# Minibinder design against a bacterial pyrophosphokinase

The target was bacterial 2-amino-4-hydroxy-6-hydroxymethyldihydropteridine pyrophosphokinase.

Target sequence: MNKVYIAVGSNLGNREHYLHQALERLQGRAGIRLLQKSSVYETEPVGGPPQGKYLNAVWKIETSLRPKPLLELLLSVERGLGRKRGESNAPRTIDLDLLAYGDEIVEEDGLTIPHPRLAEREFVLRPLAEISPAWRHPGLHKTACQLLEQWLEHPSKS

Starting binder: QEKYILAIFNLKTGKIIFLNIVETEYSFDEDELEDYEYRVDKNKELKKAYKAIYEKILKEAKEKYPDLNLEFEDIFLITSGDDKFLVIKMKVR

Folding the sequences together gives this model.
Amino acid sequence: MNKVYIAVGSNLGNREHYLHQALERLQGRAGIRLLQKSSVYETEPVGGPPQGKYLNAVWKIETSLRPKPLLELLLSVERGLGRKRGESNAPRTIDLDLLAYGDEIVEEDGLTIPHPRLAEREFVLRPLAEISPAWRHPGLHKTACQLLEQWLEHPSKS
Amino acid sequence: QEKYILAIFNLKTGKIIFLNIVETEYSFDEDELEDYEYRVDKNKELKKAYKAIYEKILKEAKEKYPDLNLEFEDIFLITSGDDKFLVIKMKVR
């Protein structure tokens, strides 16, 4: 079983409902167990057309799924909850991002682990540091605490 | 459900980088705390050693959440390169 971090977001429709439904669908899958979930944060959207605020959280799960099957499951949950592809950063019923998979570093077509923008995003770093302040990025060799502080000292639009 | 205030303070820079209500109990994996982890008795030693910082954080927490009654719950020290972070958890009564 591998420890995995998932970023979740929603800024369209009943945002709390979509977060809840996404988690229920993940927990209904054999070989997935919720270990922790962060508080839900309300954040401004990054780029794209004018749109409503996001609710964001990070979930820590334990899974027997390998990275690619897990990504496919996340994409399937997004589709089942009405996510439609459009222009970059368009509003979404649900957004599920694979942040980290144990201490693995993966760079394949359509799959980059840890998530390439993890360290650029306060809406990821803040909930991640909440639930796992000592988590260490396998590529950057920095803890979640350290990444959050570095973001706060040099904020970027992510 | 029990609520806590979680605070994260960088001992090197003197900055509070996180101060918020959190709604679930924390459990940290021992692997995530590779550098440092202390038991209850050491927890009291850390609070004593960092008393002034704890009091500063308690004051900031009371200013941010003036209607809450806060009780010390736990304290951890995390080392990350040249940085040291003090993680303080206060139970909401």

Every structure and effect described here was predicted by computer, not measured.

## Round 1

The binder received F18E, V22I, Y26R and E32Y. On strand 2, F18 had rested against target R126 and E130, and V22 against E130. In a loop, Y26 had touched target I131, while E32 had hydrogen-bonded to target Y5 and S132 and paired with K60.

The set was predicted to impair binding, so the starting design remained the parent. E18 formed a salt bridge with target R126 and I22 still met E130, but R26 and Y32 found no lasting partners. The new charge pair probably could not offset the lost loop contacts.

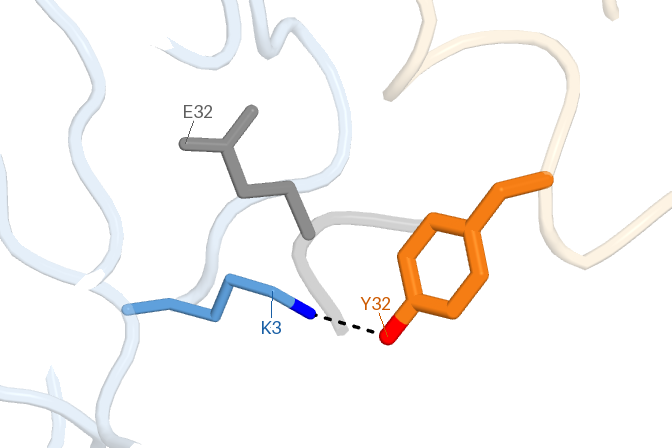
E32Y near target K3, with the old binder laid onto the new pose, the old side chain gray, the new orange and target residues blue. Here and below, any dashes link polar atoms that lie close in one sampled model; the discussion ignores those that don't recur across predictions.

## Round 2

I17A shortened a strand 2 residue lying against target C145 and E149, and I78Y enlarged a strand 3 residue touching target P133 and A134.

This pair was expected to hurt badly and was dropped. Y78 kept its partners, but A17 reached only C145, and binder N10 lost its hydrogen bond to target E149. Alanine may have covered too little of that target helix.

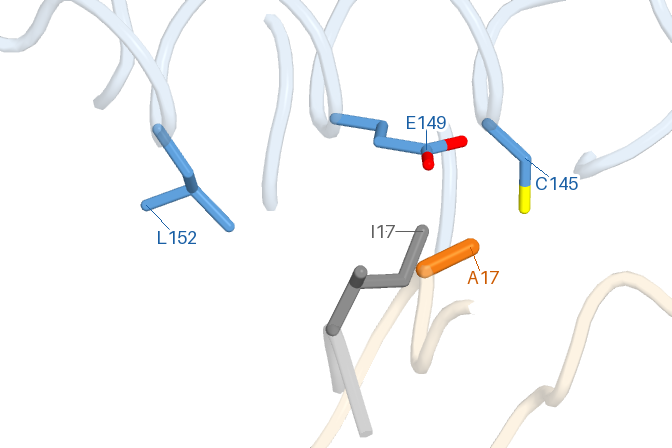
I17A with target C145, E149 and L152.

## Round 3

Three loop replacements, F28R, D29N and L33M, accompanied S80I on strand 3. F28 had touched target P133, D29 had formed salt bridges with K3 and K60, and L33 had grazed A134. S80 had hydrogen-bonded to target T143 and Q146.

The combination was computed to be unfavorable, leaving the parent unchanged. All three loop positions disengaged. I80 lay against target R136, T143 and Q146 without hydrogen bonds, so lost polar pairing was a plausible cost.

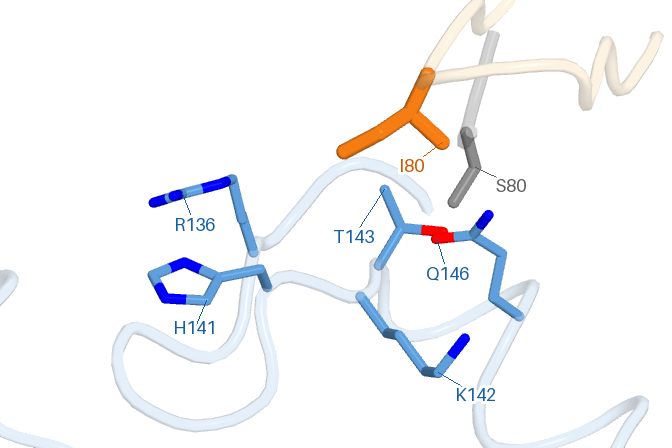
S80I with target R136, T143, Q146 and their neighbors.

## Round 4

F18W and Y26H exchanged aromatic rings at binder positions that had touched target R126 and E130, and I131, respectively.

Predicted to destabilize the complex, the pair was set aside. W18 additionally reached target Y41 and L148, and H26 hydrogen-bonded to the target L35 backbone. However, binder T13 lost its bond to target E149, and binder I17 left C145. The larger indole may have displaced its neighbors.

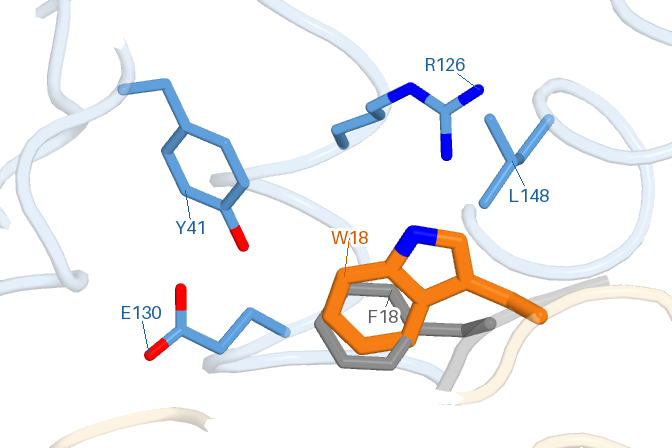
F18W with target Y41, R126, E130 and L148.

## Round 5

N20Q lengthened a strand 2 residue that had only brushed target Y41. V87L lengthened a strand 4 residue touching target P133.

Together they were predicted to improve binding, and this design became the parent. Q20 settled against Y41, L87 kept P133, and binder F28 gained target I131. Extra reach with unchanged chemistry may have tightened the fit, though neither replacement was tested alone.

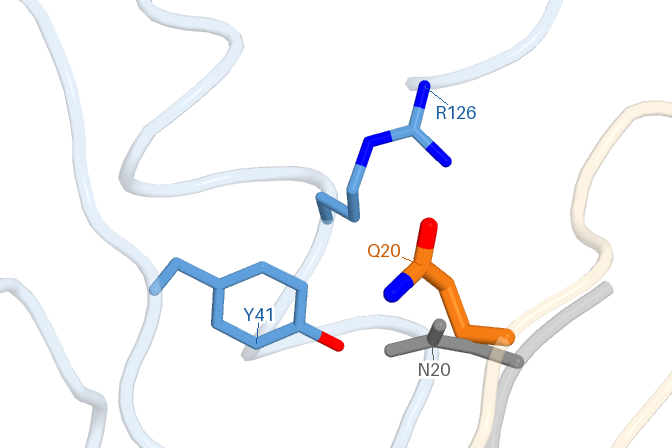
N20Q with target Y41 and R126.

## Round 6

L6Y on strand 1 was paired with F18L. Both original binder residues had touched target E130, and F18 also R126.

The changes were expected to hurt and were not kept. L18 preserved both contacts, whereas Y6 hardly reached E130, and binder L87 lost target P133. Tyrosine may have fitted poorly in leucine's space.

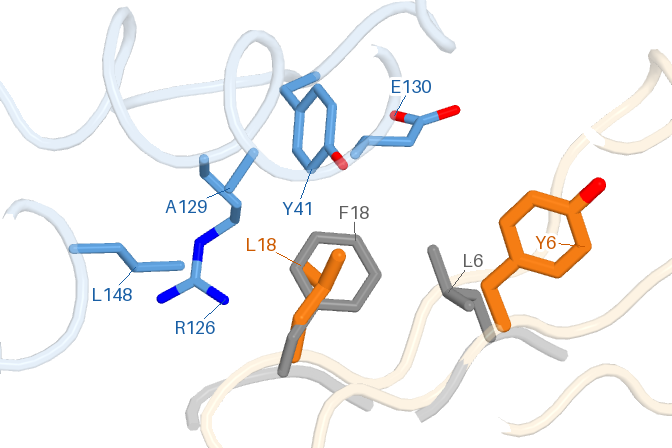
F18L and L6Y with target Y41, R126, A129, E130 and L148.

## Round 7

F18L, beside target R126 and E130, was combined with D31A and Y36D in the binder's loop and Y54I in its first helix. Those three positions had made no persistent target contact.

This set was predicted to be advantageous and became the parent. L18 held the same partners, and the other three stayed off the interface. Binder I8 gained target A129, binder I17 gained L148, and binder Q20 gained S39. The smaller leucine may have let the sheet sit closer, since the I8 and Q20 gains had also appeared in round 6, but the predicted benefit could not be assigned to it alone.

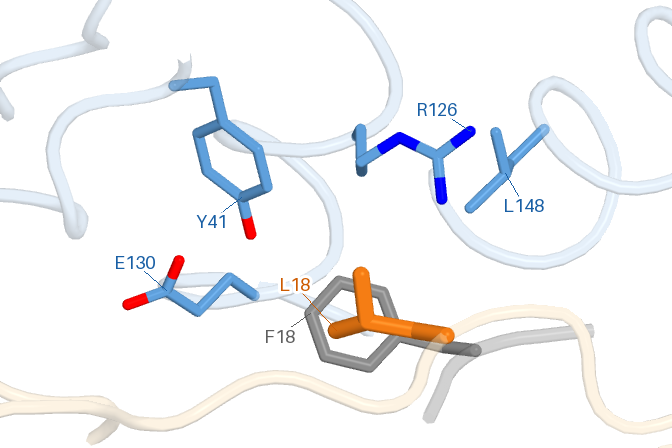
F18L with target Y41, R126, E130 and L148.

## Round 8

V22I added a carbon beside target E130, while E30Q neutralized a binder loop residue with no regular target partner.

The computed effect was unfavorable, and the parent stood. I22 still touched E130, and Q30 remained unengaged. Binder S27 gained hydrogen bonds to target Q36 and E130, while binder F28 moved from target I131 to P133. These contacts did not explain the decline.

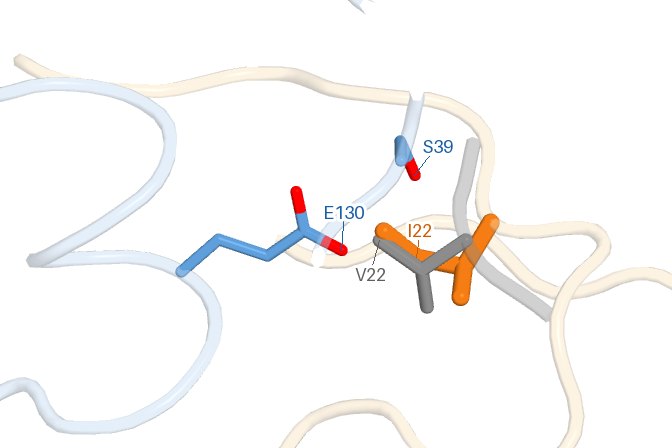
V22I with target S39 and E130.

## Round 9

The replacements were V22K, Y26D, L33M and S80D. V22 had touched target E130, and L33 had skimmed P133 and A134. Y26 had lain along target L34, Q36 and K37, bonding to K37 backbone to backbone. S80 had hydrogen-bonded to target T143 and, through its backbone, Q146.

They were predicted to be severely damaging and were discarded. K22 and D80 formed salt bridges with target E130 and R136, respectively. However, D26 scarcely touched the target strand, M33 lost contact, and D80 lacked the Q146 bond. Exposed charge pairs probably made poor substitutes for ring packing and backbone bonds.

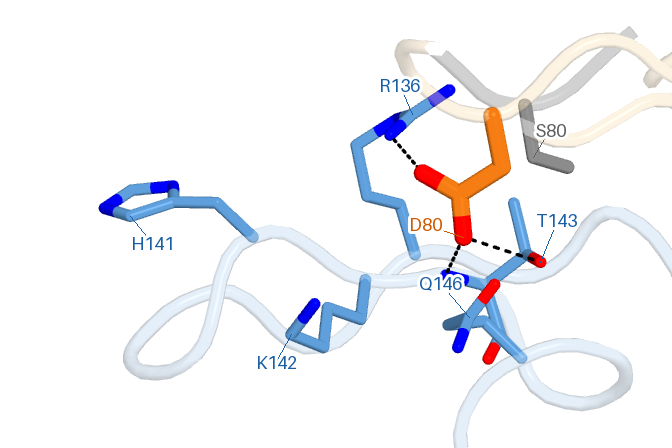
S80D with target R136, T143, Q146 and their neighbors.

## Round 10

This round combined K15Y, Q20R, F28A and I78L. K15, on strand 2, had grazed target E149. Q20 had touched target S39 and Y41, F28 had touched I131, and I78 had touched P133 and A134.

Binding was predicted to be greatly impaired, so the parent stayed. The pose shifted: L78 kept its partners and Y15 made only glancing contact, but R20 lost S39 and A28 disengaged. Binder I21 also lost its backbone bond to target S39, suggesting a looser hold on that edge.

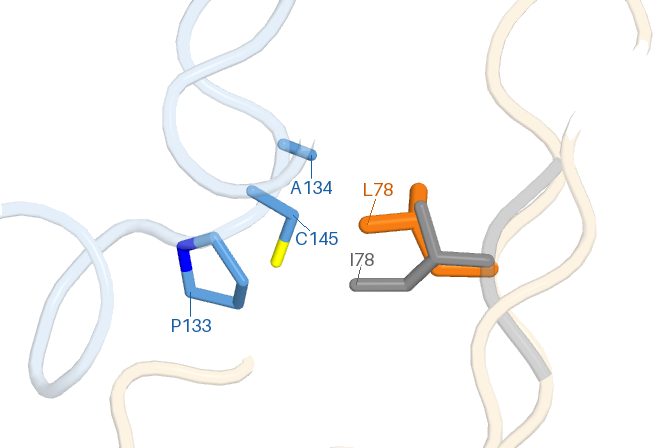
I78L with target P133, A134 and C145.

## Round 11

Q1M changed the binder's N-terminus and E30Q its loop. Neither original residue had made lasting contact with the target.

The pair was computed to be highly unfavorable and was rejected. Both positions remained off the interface, although binder Q20 lost target S39 and binder Y26 lost target L34. Nothing in the contacts accounted for so large an effect.

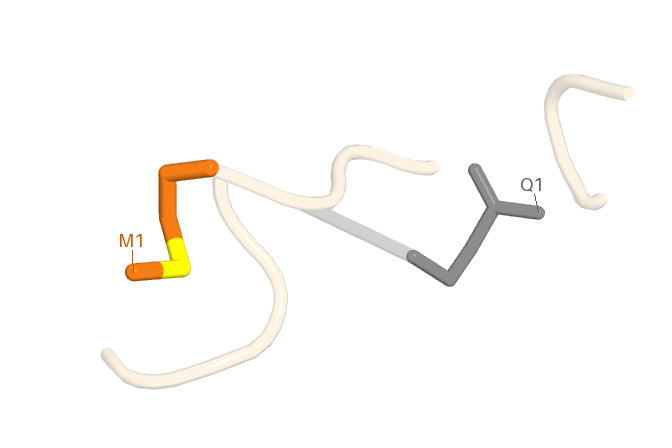
Q1M, with the old binder laid onto the new pose and no target residue close enough to draw.

## Round 12

N10F, I21L, Y26L and F85I came together. N10, on strand 1, had hydrogen-bonded to target E149, and the I21 backbone to S39. Y26 had lined target L34, Q36 and K37, while F85, on strand 4, had covered C145, Q146 and E149.

The set was expected to hurt, and none was retained. L26 kept the backbone bond to K37, but L21 only brushed S39 and I85 reached only C145. F10 spread over F85's former partners without a hydrogen bond. Its ring probably could not compensate for the missing polar anchors.

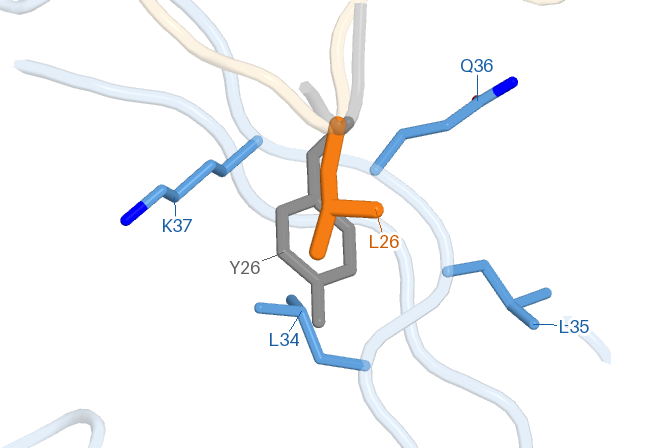
Y26L with target L34, L35, Q36 and K37.

## Round 13

The binder received I17R, E32Q, L33T and D83S. I17 had nestled against target C145, L148, E149 and L152, and E32 had paired with K60. L33 had skimmed target P133 and A134, and D83, on strand 4, had hydrogen-bonded to Q146.

These were predicted to destabilize the complex severely, and the parent was kept. The binder could not be placed reliably, so new contacts were unknown. Arginine on a largely nonpolar patch was one possible cause, as was the loss of the acidic groups.

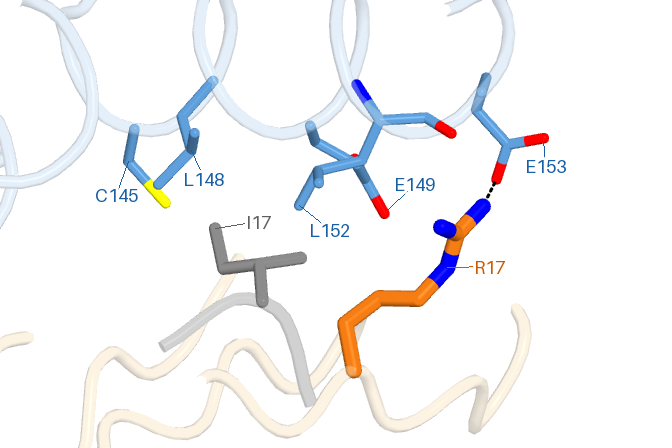
I17R with target C145, L148, E149, L152 and E153.

## Round 14

E30Q, at a loop position without target partners, was paired with D83G, at the residue hydrogen-bonded to target Q146.

Expected to hurt greatly, this design was also dropped. Q30 stayed unengaged, G83 scarcely touched Q146, and binder S80 lost its bond to target T143. Glycine may have loosened this end of the sheet, but E30Q had accompanied other declines and could have contributed.

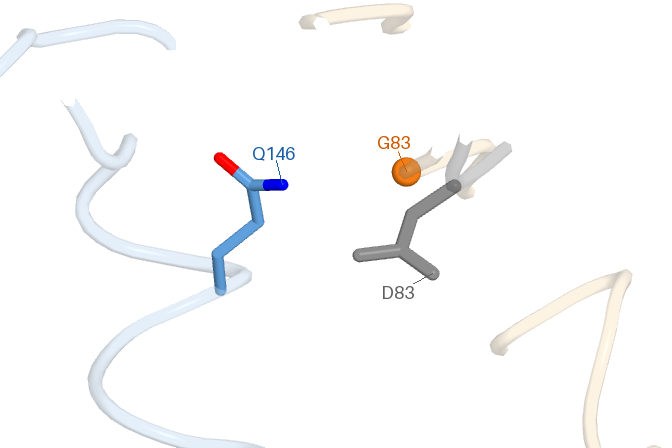
D83G with target Q146.

## Round 15

I17L and F85Y altered binder residues covering the target helix around C145 and E149. Q20Y altered the contact with target S39 and Y41, and S27D a loop residue grazing Q36.

The predicted damage was large, and the parent remained. Y85 hydrogen-bonded to target E149, but L17 lost C145 and L148, Y20 exchanged S39 for R126, and D27 disengaged. Binder I21 lost its bond to target S39. Isoleucine's branching may have fitted the helix better than leucine's.

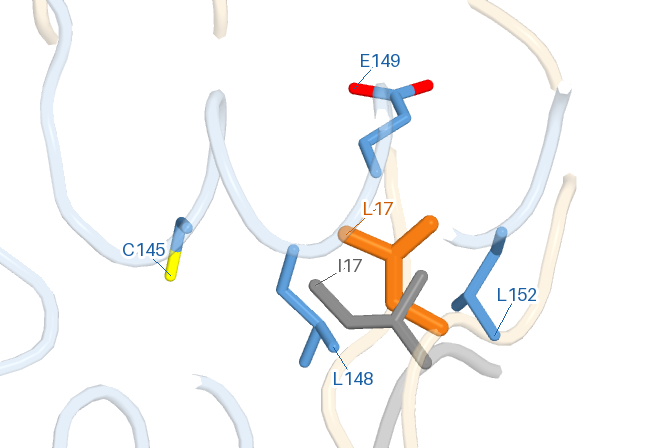
I17L with target C145, L148, E149 and L152.

## Round 16

The replacements were Q20I, E32T, K47E and S80I. Q20 had touched target S39 and Y41, E32 had paired with K60, and S80 had bonded to T143 and Q146. K47, in the binder's first helix, had no target partner.

The set was computed to be strongly unfavorable and was not adopted. I20 traded target S39 for E130, T32 merely grazed I131, and E47 stayed clear. I80 touched target A134 and T143 without hydrogen bonds. Losing polar anchors at separate sites was the likely cost.

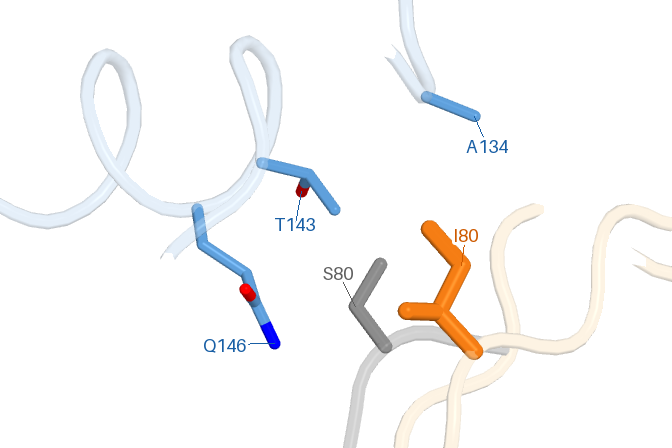
S80I with target A134, T143 and Q146.

## Round 17

N10S shortened the binder residue bonded to target E149, and L18G removed the side chain lying against target R126 and E130.

The pair was predicted to impair binding sharply, so the parent held. S10 kept the hydrogen bond but lost its packing, G18 hardly reached R126, and binder I17 left target C145. Glycine probably left a gap where leucine had covered the target side chains' carbon stems.

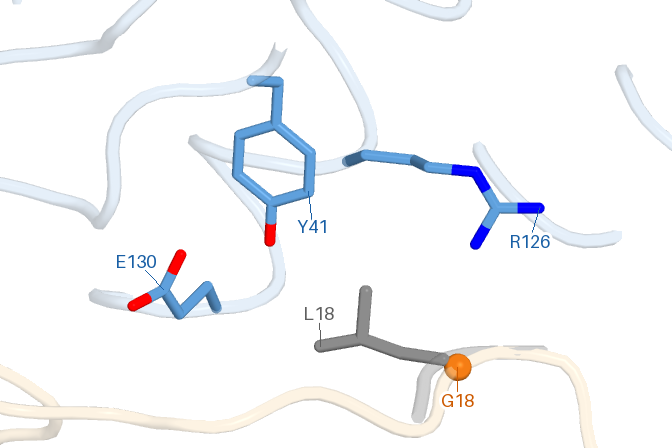
L18G with target Y41, R126 and E130.

## Round 18

This round combined Q20K, F28I, S80Q and L87I. Q20 had touched target S39 and Y41, F28 had touched I131, and L87 had touched P133. S80 had bonded to target T143 and Q146.

They were predicted to be very damaging and were discarded. K20 kept only Y41, I28 moved to P133, and I87 stayed there. Q80 retained the backbone bond to Q146 but bonded to the target H141 backbone instead of T143. Glutamine may have been too long for serine's site.

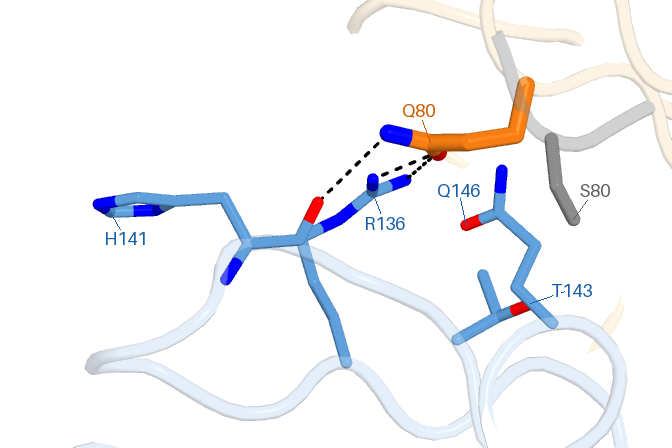
S80Q with target R136, H141, T143 and Q146.

## What the predictions favor

The best design came from round 7 and carried F18L, N20Q, D31A, Y36D, Y54I and V87L. It was predicted to bind far better than the start, with a confidently modelled interface.

Final binder: QEKYILAIFNLKTGKIILLQIVETEYSFDEAELEDDEYRVDKNKELKKAYKAIIEKILKEAKEKYPDLNLEFEDIFLITSGDDKFLLIKMKVR

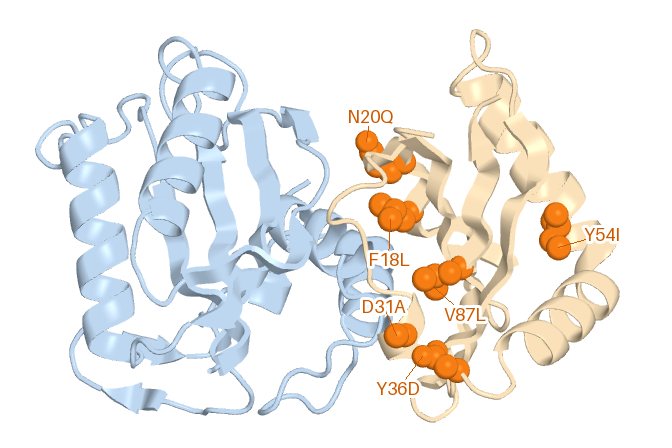
The final complex, with the target pale blue, the binder pale orange and side chains that differ from the start as orange spheres.

The predictions favored well-fitted nonpolar side chains across the binder's sheet. I8, I17 and F85 covered the target helix around C145, with isoleucine the preferred residue at 17. L6, L18 and V22 lay against target E130, while I78 and L87 met target P133. A medium-sized hydrophobe suited position 18.

Around this core, the favored design used polar anchors: binder N10 to target E149, binder S80 to T143 and Q146, binder D83 to Q146, and binder E32 to K60. At the other edge, binder Q20 met target S39 and Y41, the aromatic Y26 and F28 covered target L34 and I131, and the I21 and Y26 backbones bonded to target S39 and K37.

The predictions argued against stripping side chains at binder positions 17, 18 or 83, replacing S80 with anything larger, and trading packing for salt bridges. Designs with E30Q also consistently fared worse, for no evident reason. Because every round changed several residues, these preferences remained inferences about individual positions.